The starting design is an antibody Fv set against the strands and adjoining loops of spore-associated protein A from Actinomycetes.

Target: MKLMNKLGRTAASLAVVAAATTGVTVSGVGTASAGAYGCAGSEVSGSPRAFYGEGDYLNTVVAYVHTYWDGTNNCEVAVKQVFAGQSTRTAITLYTNWGEKTDSDYYSWYAGPVVVKGVGSCVWEEVDMWDDNGREIAQSFNGDKHNCG

Starting design: VH: DVQLQESGPSLVKPSQTLSLTCSVTGDSVDRGSWSWIRKFPGNRLEYMGYVDYEGDTYYNPSLKSRISITRDTSKNQYYLDLNSVTTEDTATYYCANLYGEYWGQGTLVTVSA VL: DIVLTQSPATLSVTPGNSVSLSCRASQSVGYRLHWYQQKSHESPRLLIKFANERNSGIPSRFSGSGSGTDFTLSINSVETEDFGMYFCQQSATNNRTFGGGTKLEIK

Backbone model:
């Protein structure tokens, strides 16, 4: 899949839409990393994971989180499913036993990549999203630890 | 198993820099995220900041002009420097990993003329 | 800054009874709320992380619940070793604020 490049992450970068996003091609090797959300490595089993909103969005997938593994690092992105193409505040936090990283700004297509060292740890994450009026529509925490190893 | 141990002076004069060391055994400093927390008289805890596994630092904004947290991965240690101390900095100082699964024993630092 | 308000400040309980300790955040922290115990002359001890995940080695009589702004630490059948201070902490912001604490004491 052609990457959703990092330029679609901010309003100033909207001239480049990742219409080819990043998709990872079917190669399965880490050759798609530069074009796919900026993550290196291969998408892991169990990815993508659906994240749901709150209030009016309780039964709505507001983002899919994609997880990539390059042998050392976990790399995650939150790809917007609501307000896609529209600059809204969007955040992803990626947790491990050793630390956490957050990417938070006004994004049109996705938040991330966030990269954490993951050897010997599971990962878990949170997606926070706001609508076009600045109202929070998700604090979607996933405490189910995954990609352990 | 992981063990943390604080060391440094127990007495510091006002306007000086408070410097503490945390020695880590049982894990590598470059693999985790490592915090400094202090407890004031009267049981008030304050999170001071941490250094992550990549060496990036995250500070309590109330301390940002005065605090430095560094590490030396060859010695498996990380450090606190707190500049321009006053008597209000008198506290027990703890080192701990990011989520507090492991803590040092704490060291009382008194700031007094 | 996110302010965490713990209540009550002191809670007296007879061993064997159950208690609930409250932590309220001035703005939502989602699930980024953690609970610590500190007994006299000891370092803090992590009990619960991410609102409801018991740390390794913590007895099952401790449990956490809540999200957003309202959080509860529950201790079923309090034992004599449970007396001491209890603190909540948020990790949604870099100051990672602690609450003012609840002292759990024998009735």
């Amino acid at each position: 899949m052609k990457l959703m490049n990092k330029l679609g992450r901010t309003a100033a970068s909207l001239a480049v839409v990742a219409a080819a996003t990043t998709g990872v091609t079917v190669s399965g090797v880490g050759t798609a990393s530069a074009g796919a959300y900026g993550c290196a490595g291969s998408e892991v089993s169990g990815s993508p994971r659906a994240f749901y909103g709150e209030g009016d969005y309780l039964n709505t997938v507001v983002a899919y989180v994609h997880t990539y593994w390059d042998g050392t690092n976990n790399c995650e992105v939150a790809v917007k499913q609501v307000f896609a193409g529209q600059s809204t505040r969007t955040a992803i936090t990626l947790y491990t036993n050793w630390g956490e990283k957050t990417d938070s700004d006004y994004y049109s297509w996705y938040a991330g990549p966030v990269v954490v060292k993951g050897v010997g740890s599971c990962v878990w994450e949170e997606v926070d999203m706001w609508d076009d009026n600045g109202r929070e529509i998700a604090q979607s925490f996933n405490g189910d630890k995954h990609n352990c190893g | 198993d992981v063990q943390l141990q604080e060391s440094g002076p127990s007495l510091v004069k006002p306007s000086q820099t408070l410097s503490l060391t945390c020695s880590v055994t049982g894990d590598s400093v470059d693999r985790g995220s490592w915090s400094w927390i202090r407890k004031f008289p009267g049981n008030r805890l304050e999170y001071m900041g941490y250094v992550d596994y990549e060496g990036d630092t995250y500070y309590n904004p109330s301390l940002k002009s005065r605090i430095s947290i560094t590490r030396d991965t060859s010695k498996n240690q990380y450090y606190l420097d707190l500049n321009s101390v006053t008597t209000e900095d008198t506290a027990t100082y703890y080192c701990a990993n990011l989520y507090g699964e492991y803590w040092g024993q704490g060291t009382l630092v008194t700031v007094s003329a | 800054d996110i302010v965490l308000t713990q209540s009550p400040a002191t809670l007296s309980v007879t061993p064997g009874n159950s208690v609930s300790l409250s932590c309220r955040a001035s703005q939502s922290v989602g699930y980024r709320l953690h609970w610590y115990q500190q007994k006299s002359h000891e370092s803090p001890r992590l009990l619960i992380k991410f609102a409801n995940e018991r740390n390794s080695g913590i007895p099952s009589r401790f449990s956490g619940s809540g999200s957003g702004t309202d959080f509860t630490l529950s201790i079923n059948s309090v034992e004599t070793e449970d007396f001491g201070m209890y603190f909540c902490q948020q990790s949604a912001t870099n100051n990672r604020t602690f609450g003012g604490g609840t002292k759990l004491e024998i009735k």

All structures and binding outcomes here are computed by a model, and none is measured experimentally. Numbering is sequential along each chain.

VH S33 hydrogen bonds to the backbone of target W98, while VH D52, E54 and D56 form salt bridges with target K101. Target E100 meets VH L98, VH Y99 and VL R96. VL Y31 and F50 cover an aromatic patch made of target Y95, W124 and F141, and VL R32 pairs with target E126 and D128. This design is the first baseline, and a variant replaces the baseline only when predicted to bind more tightly.

Problem: What happens with S to T at position 28 of VL, in CDR-L1?

Solution: The calculation strongly disfavors it, so the baseline stays. Threonine hydrogen bonds to target Q139 as serine does, but VL R32 loses its salt bridge to target D128. The added methyl may shift the loop, though the contacts hardly explain so large a penalty.

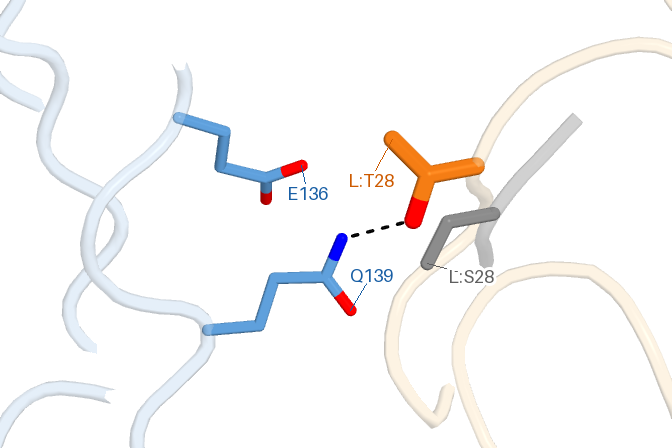
VL S to T at position 28 is shown near target E136 and Q139, with the old side chain gray, the new one orange and target residues blue. Each close-up shows one of several predicted models, with close polar atoms joined by dashes; the text follows the consensus of the predictions, so the two can differ.

Problem: How does Y to F at position 99 of VH, in CDR-H3, fare?

Solution: The variant is predicted to bind far more weakly and is dropped. Tyrosine hydrogen bonds to target E100, whereas the phenylalanine variant cannot be placed reliably. The tyrosine hydroxyl probably helps anchor this particular baseline.

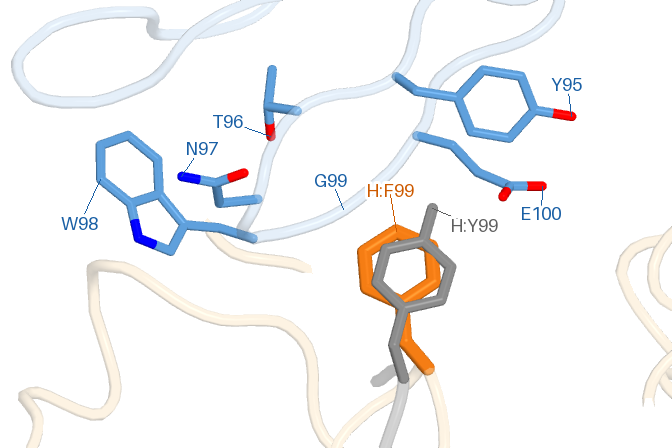
VH Y to F at position 99 appears with target Y95 through E100.

Problem: What follows from Y to M at position 53 of VH, in CDR-H2?

Solution: Predicted binding weakens, and tyrosine stays. Its ring lies against target W98, G99, V116 and K117, while methionine reaches only G99 and V116. VH S33 also loses a hydrogen bond to the target W98 backbone, and VL F50 leaves target W124. The broad ring seems to seat this baseline better.

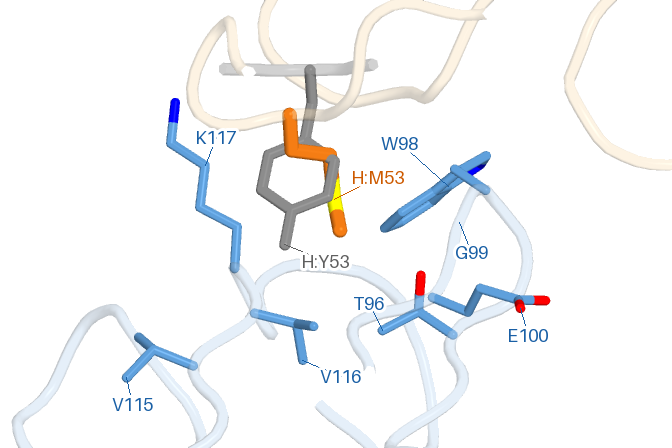
VH Y to M at position 53 is drawn with target W98, G99, V116 and K117.

Problem: What does E to Q at position 53 of VL, in CDR-L2, do?

Solution: It is heavily disfavored by the calculation and is not kept. Glutamate forms a salt bridge with target K145, and with glutamine the model finds no dependable arrangement of the complex. The two side chains are similar in size, which points to the lost charge. VL K49 in the framework also lies near target K145, so the glutamate may offset repulsion between the lysines.

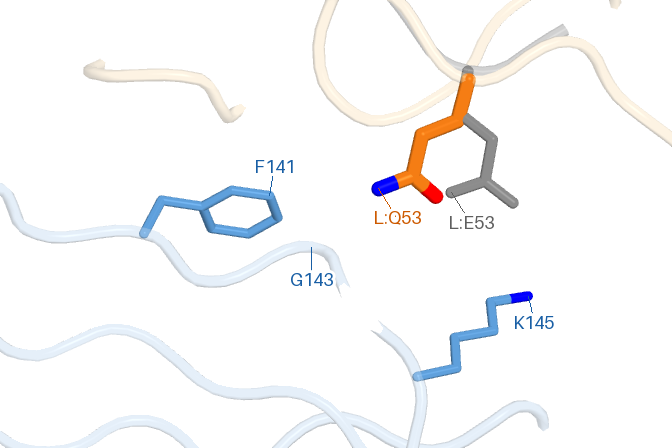
VL E to Q at position 53 is shown with target F141, G143 and K145.

Problem: What is the effect of A to Y at position 92 of VL, in CDR-L3?

Solution: The calculation favors it, and VL Y92 joins the baseline. Alanine makes no lasting contact, but tyrosine hydrogen bonds to target E136 and rests against target Q139. Its length and polar tip apparently reach surface that alanine cannot. Elsewhere, VH Y53 and E54 settle against target K101, and VH Y53 leaves target K117.

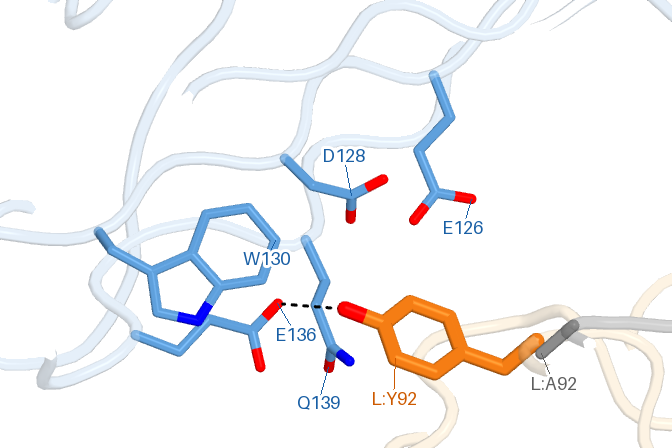
VL A to Y at position 92 appears near target W130, E136 and Q139.

Problem: How do G to S at position 32 and Y to M at position 53, both in VH, fare together?

Solution: Predicted binding is about unchanged, and neither edit is kept. In CDR-H1, serine only grazes target W98, as glycine does. Methionine trades the tyrosine's contacts with target G99, K101 and V116 for contacts with W98 and K117. The earlier penalty for methionine does not recur, but the serine and the changed baseline cannot be separated as causes.

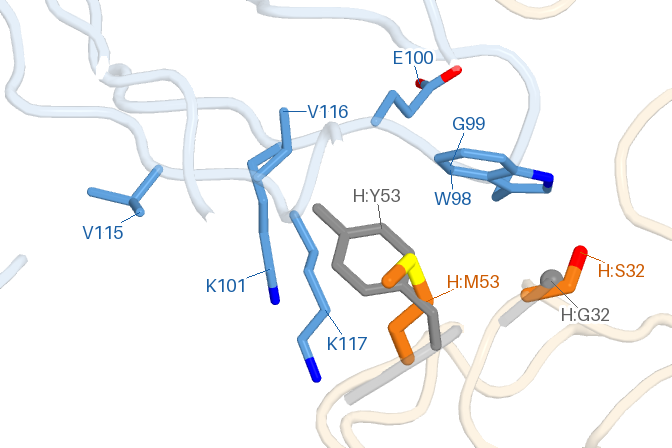
VH G to S at position 32 and Y to M at position 53 are drawn with target W98, K101, V116 and K117.

Problem: What happens when VL takes Y to D at position 31 and Y to F at position 92?

Solution: This variant is predicted to bind much more weakly, so both tyrosines stay. In the baseline, VL Y31 lies on target F141, while VL Y92 hydrogen bonds to target E136 and touches Q139. The variant has no trustworthy placement. Aspartate is a poor partner for an aromatic ring, and phenylalanine lacks the hydroxyl for the hydrogen bond, so either edit or both could be responsible.

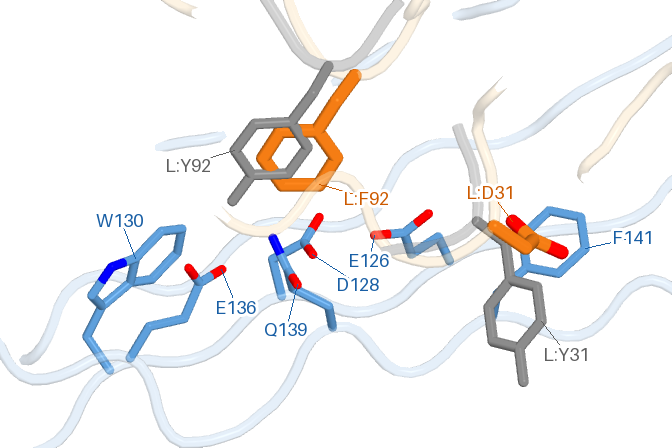
VL Y to D at position 31 and Y to F at position 92 are laid onto the baseline's pose near target E136, Q139 and F141.

Problem: What comes of D to E at position 52 with E to I at position 54, both in CDR-H2 of VH?

Solution: The pair is disfavored by the calculation and dropped. The longer glutamate at 52 keeps the salt bridge to target K101. Isoleucine at 54 still touches that lysine but cannot pair with its charge, and VH Y53 loses contact with it. Thinning the acidic cluster is a plausible cause, although neither edit is tested alone.

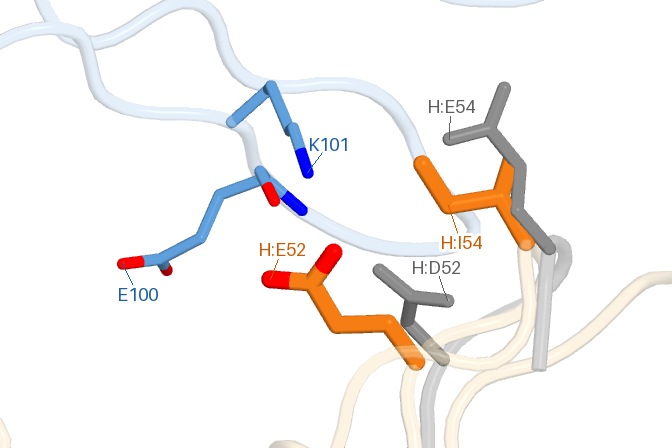
VH D to E at position 52 and E to I at position 54 appear beside target E100 and K101.

Problem: How does R to H at position 31 of VH, in CDR-H1, compare with the baseline?

Solution: The calculation has no real preference, so arginine remains. Each side chain merely brushes target W98, which suggests that this position contributes little here.

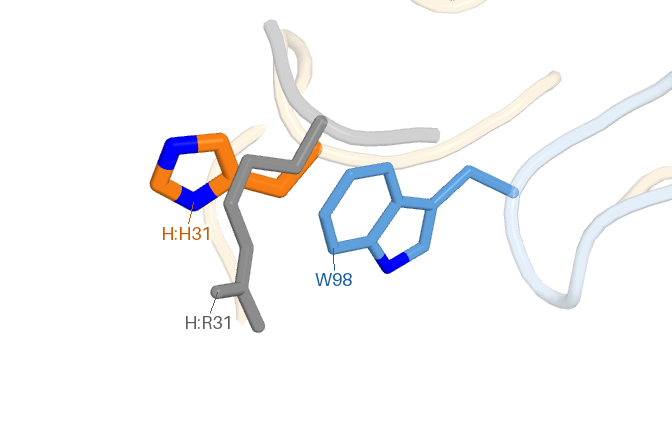
VH R to H at position 31 is shown beside target W98.

Problem: What follows from F to Y at position 50 of VL, in CDR-L2?

Solution: Weaker binding is predicted, and phenylalanine stays. It lies against target Y95, W124 and F141, whereas tyrosine adds a hydrogen bond to W124 but loses Y95. The salt bridge from VL E53 to target K145 also disappears, and VH Y99 shifts from target E100 to G99 and the T96 backbone. Accommodating a hydroxyl in this aromatic patch seems to cost more than its hydrogen bond returns.

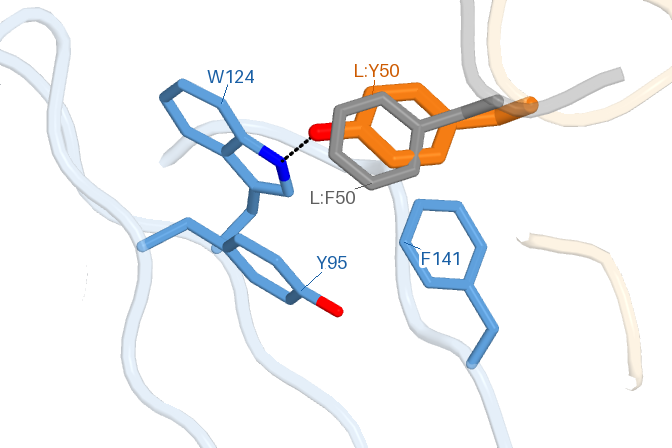
VL F to Y at position 50 is drawn with target Y95, W124 and F141.

Problem: What is the effect of Y to F at position 50 with Y to V at position 53, both in VH?

Solution: Predicted binding stays roughly level, and the baseline is retained. VH Y50 only skims target E100, and phenylalanine makes no lasting contact. Valine at 53 keeps target G99 but gives up K101 and V116. Meanwhile, a VH S33 hydrogen bond moves from the backbone of target W98 to that of E100, VH Y99 meets target Y95, and VL R32 leans on target E126. These adjustments may make up for the smaller side chain.

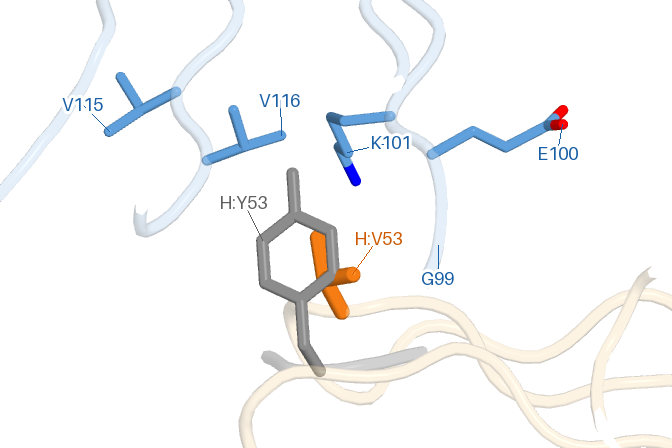
VH Y to V at position 53 is shown near target G99, K101 and V116, with the baseline laid onto the variant's pose.

Problem: What happens when VH takes E to D at position 54 and L to F at position 98?

Solution: The variant is predicted to bind more tightly, and both edits enter the baseline. Aspartate keeps the salt bridge to target K101, though it no longer lies along the lysine. In CDR-H3, phenylalanine keeps leucine's contacts with target G99 and E100 and adds W98. VH Y99 leaves target E100 to hydrogen bond to the T96 backbone and touch N97, while VH S33 loses a hydrogen bond to target W98 and VH Y53 leaves target G99. The new aromatic contact is a plausible source of the gain, but the shorter acid could also contribute.

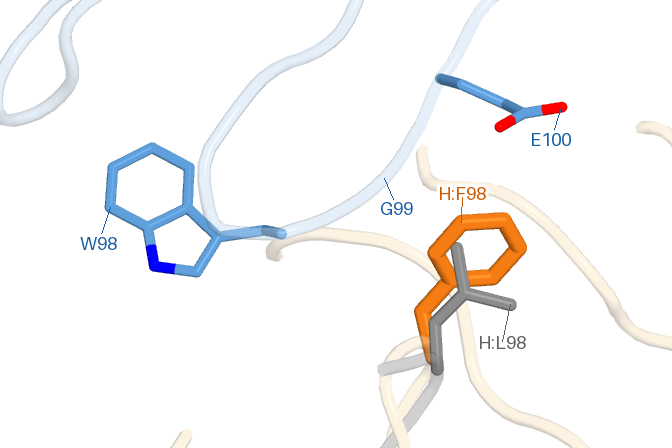
VH L to F at position 98 appears with target W98, G99 and E100.

Problem: How do S to L at position 33 of VH and G to T at position 30 of VL fare together?

Solution: They are sharply disfavored by the calculation, and neither is kept. In the baseline, the VH S33 backbone hydrogen bonds to that of target W98, and the VL G30 backbone bonds to target Q139. The model cannot position the variant with any certainty. Backbone bonds need a close approach, which added bulk at either site might prevent.

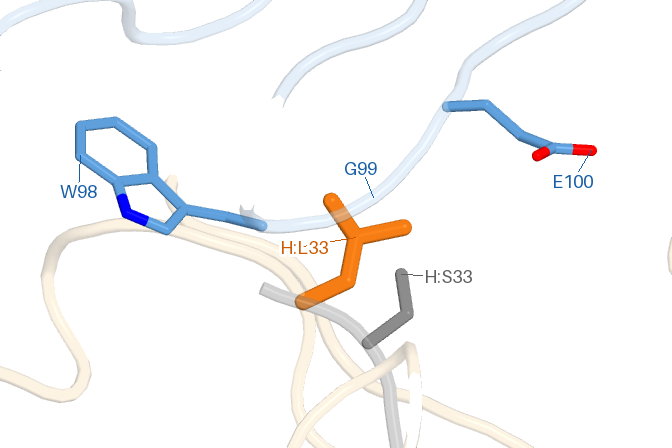
VH S to L at position 33 is drawn near target W98, G99 and E100.

Problem: What comes of D to T at position 56 with Y to F at position 99, both in VH?

Solution: The calculation finds little difference, so the baseline stands. Threonine gives up the salt bridge to target K101 and scarcely reaches it. Phenylalanine loses the hydrogen bond to the target T96 backbone, but keeps N97 and W98 and adds Y95 and G99. VL R96 also loses its salt bridge to target E100. Broader packing may offset these losses. The same edit at VH 99 is very costly in the starting design, so its effect appears to depend on the surrounding residues.

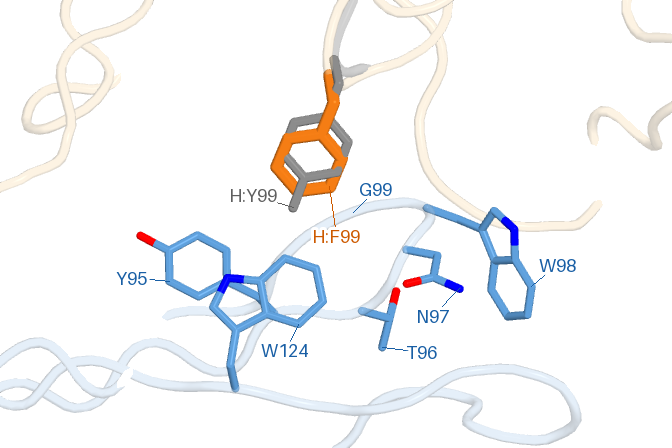
VH Y to F at position 99 is shown with target Y95 through G99 and W124.

Problem: What follows from Y to T at position 99 of VH with S to E at position 28 of VL?

Solution: Far weaker binding is predicted, and both edits are dropped. The baseline's VH Y99 bonds to the target T96 backbone and lies against N97 and W98, while VL S28 holds target Q139 through both backbone and side chain. No reliable structure emerges for the variant. Losing the ring, or putting a long acid in place of a small serine, could each explain this.

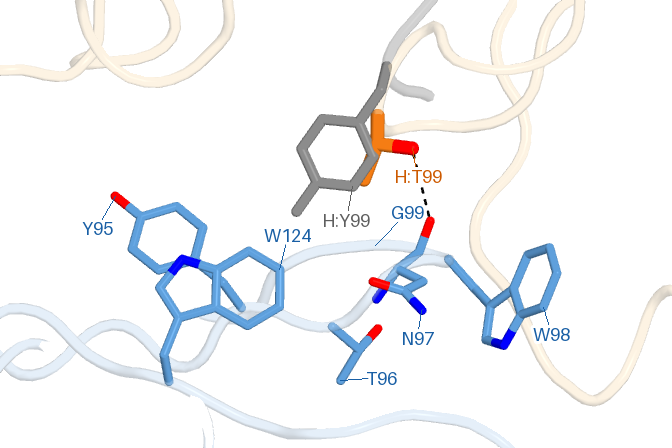
VH Y to T at position 99 appears with target Y95 through G99 and W124.

Problem: What is the effect of G to D at position 32 of VH with T to G at position 93 of VL?

Solution: The pair is favored by the calculation and becomes the baseline. Aspartate rests against target W98, which glycine hardly reaches. VH S33 regains a hydrogen bond to the target W98 backbone, and VH Y53 meets W98 while losing a bond to the target V115 backbone. VL position 93, in CDR-L3, makes no lasting contact before or after, so any effect there is probably indirect. This variant alone cannot divide the credit.

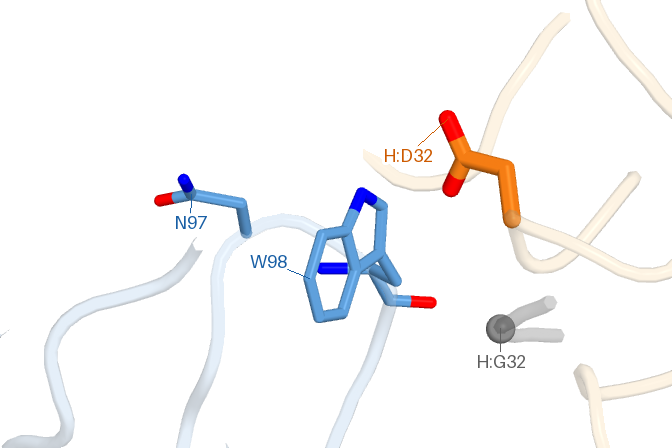
VH G to D at position 32 is drawn beside target N97 and W98.

Problem: What happens with D to G at position 32 of VH, leaving VL G93 in place?

Solution: Predicted binding is much the same, and the baseline keeps aspartate. Glycine again only grazes target W98, and the contacts that VH S33 and Y53 have just gained there vanish. VH Y99 instead touches target W98 and hydrogen bonds to the G99 backbone. Aspartate thus seems dispensable, which hints that VL G93 supplies much of the preceding gain. The contacts do not show how, though glycine may let CDR-L3 relax.

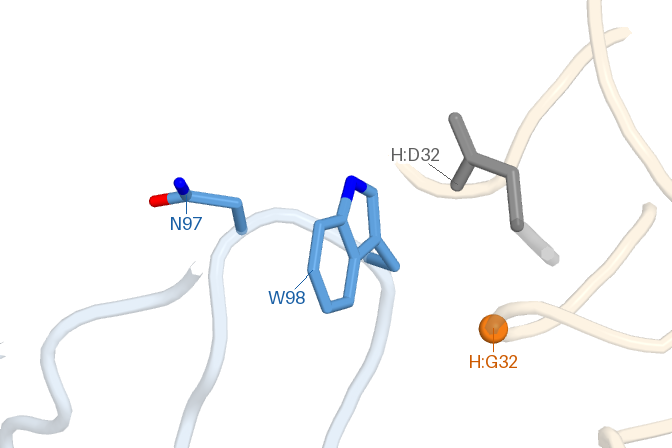
VH D to G at position 32 is shown beside target N97 and W98.

The best design overall carries VH D32, D54 and F98 with VL Y92 and G93. It is predicted to bind far more tightly than the starting design, and its interface is modelled with confidence.

Final design: VH: DVQLQESGPSLVKPSQTLSLTCSVTGDSVDRDSWSWIRKFPGNRLEYMGYVDYDGDTYYNPSLKSRISITRDTSKNQYYLDLNSVTTEDTATYYCANFYGEYWGQGTLVTVSA VL: DIVLTQSPATLSVTPGNSVSLSCRASQSVGYRLHWYQQKSHESPRLLIKFANERNSGIPSRFSGSGSGTDFTLSINSVETEDFGMYFCQQSYGNNRTFGGGTKLEIK

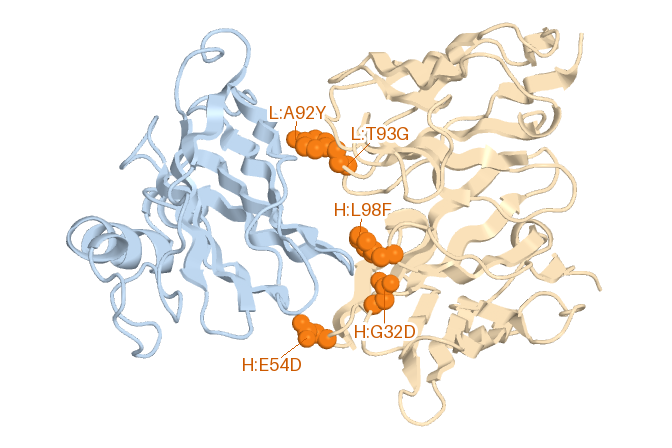
The final complex is shown with the target pale blue, the binder pale orange and the side chains that differ from the start as orange spheres.

The predictions favor a binder that meets this target's aromatic residues with rings of its own: VH F98 against target W98, and VL Y31 and F50 on the patch of target Y95, W124 and F141. They favor tyrosine at VL 92 to reach target E136 and Q139, and apparently a ring at VH 99, whose hydroxyl matters in some settings. VH 53 tolerates other side chains in some combinations, and VH 31 and 32 are insensitive to the edits that test them most directly.

The predictions also favor matched charges, with acids at VH 52 and 54 facing target K101 and glutamate at VL 53 facing target K145, while the acid at VH 56 seems less essential. Small residues appear to suit VH 33 beside target W98, VL 28 and 30 beside target Q139, and VL 93 within its loop. The changes to avoid, by these calculations, are extra bulk at those close approaches, a hydroxyl on VL F50, neutralizing VL E53, and probably removing the acid at VH 54 or the rings at VL 31 and VH 99.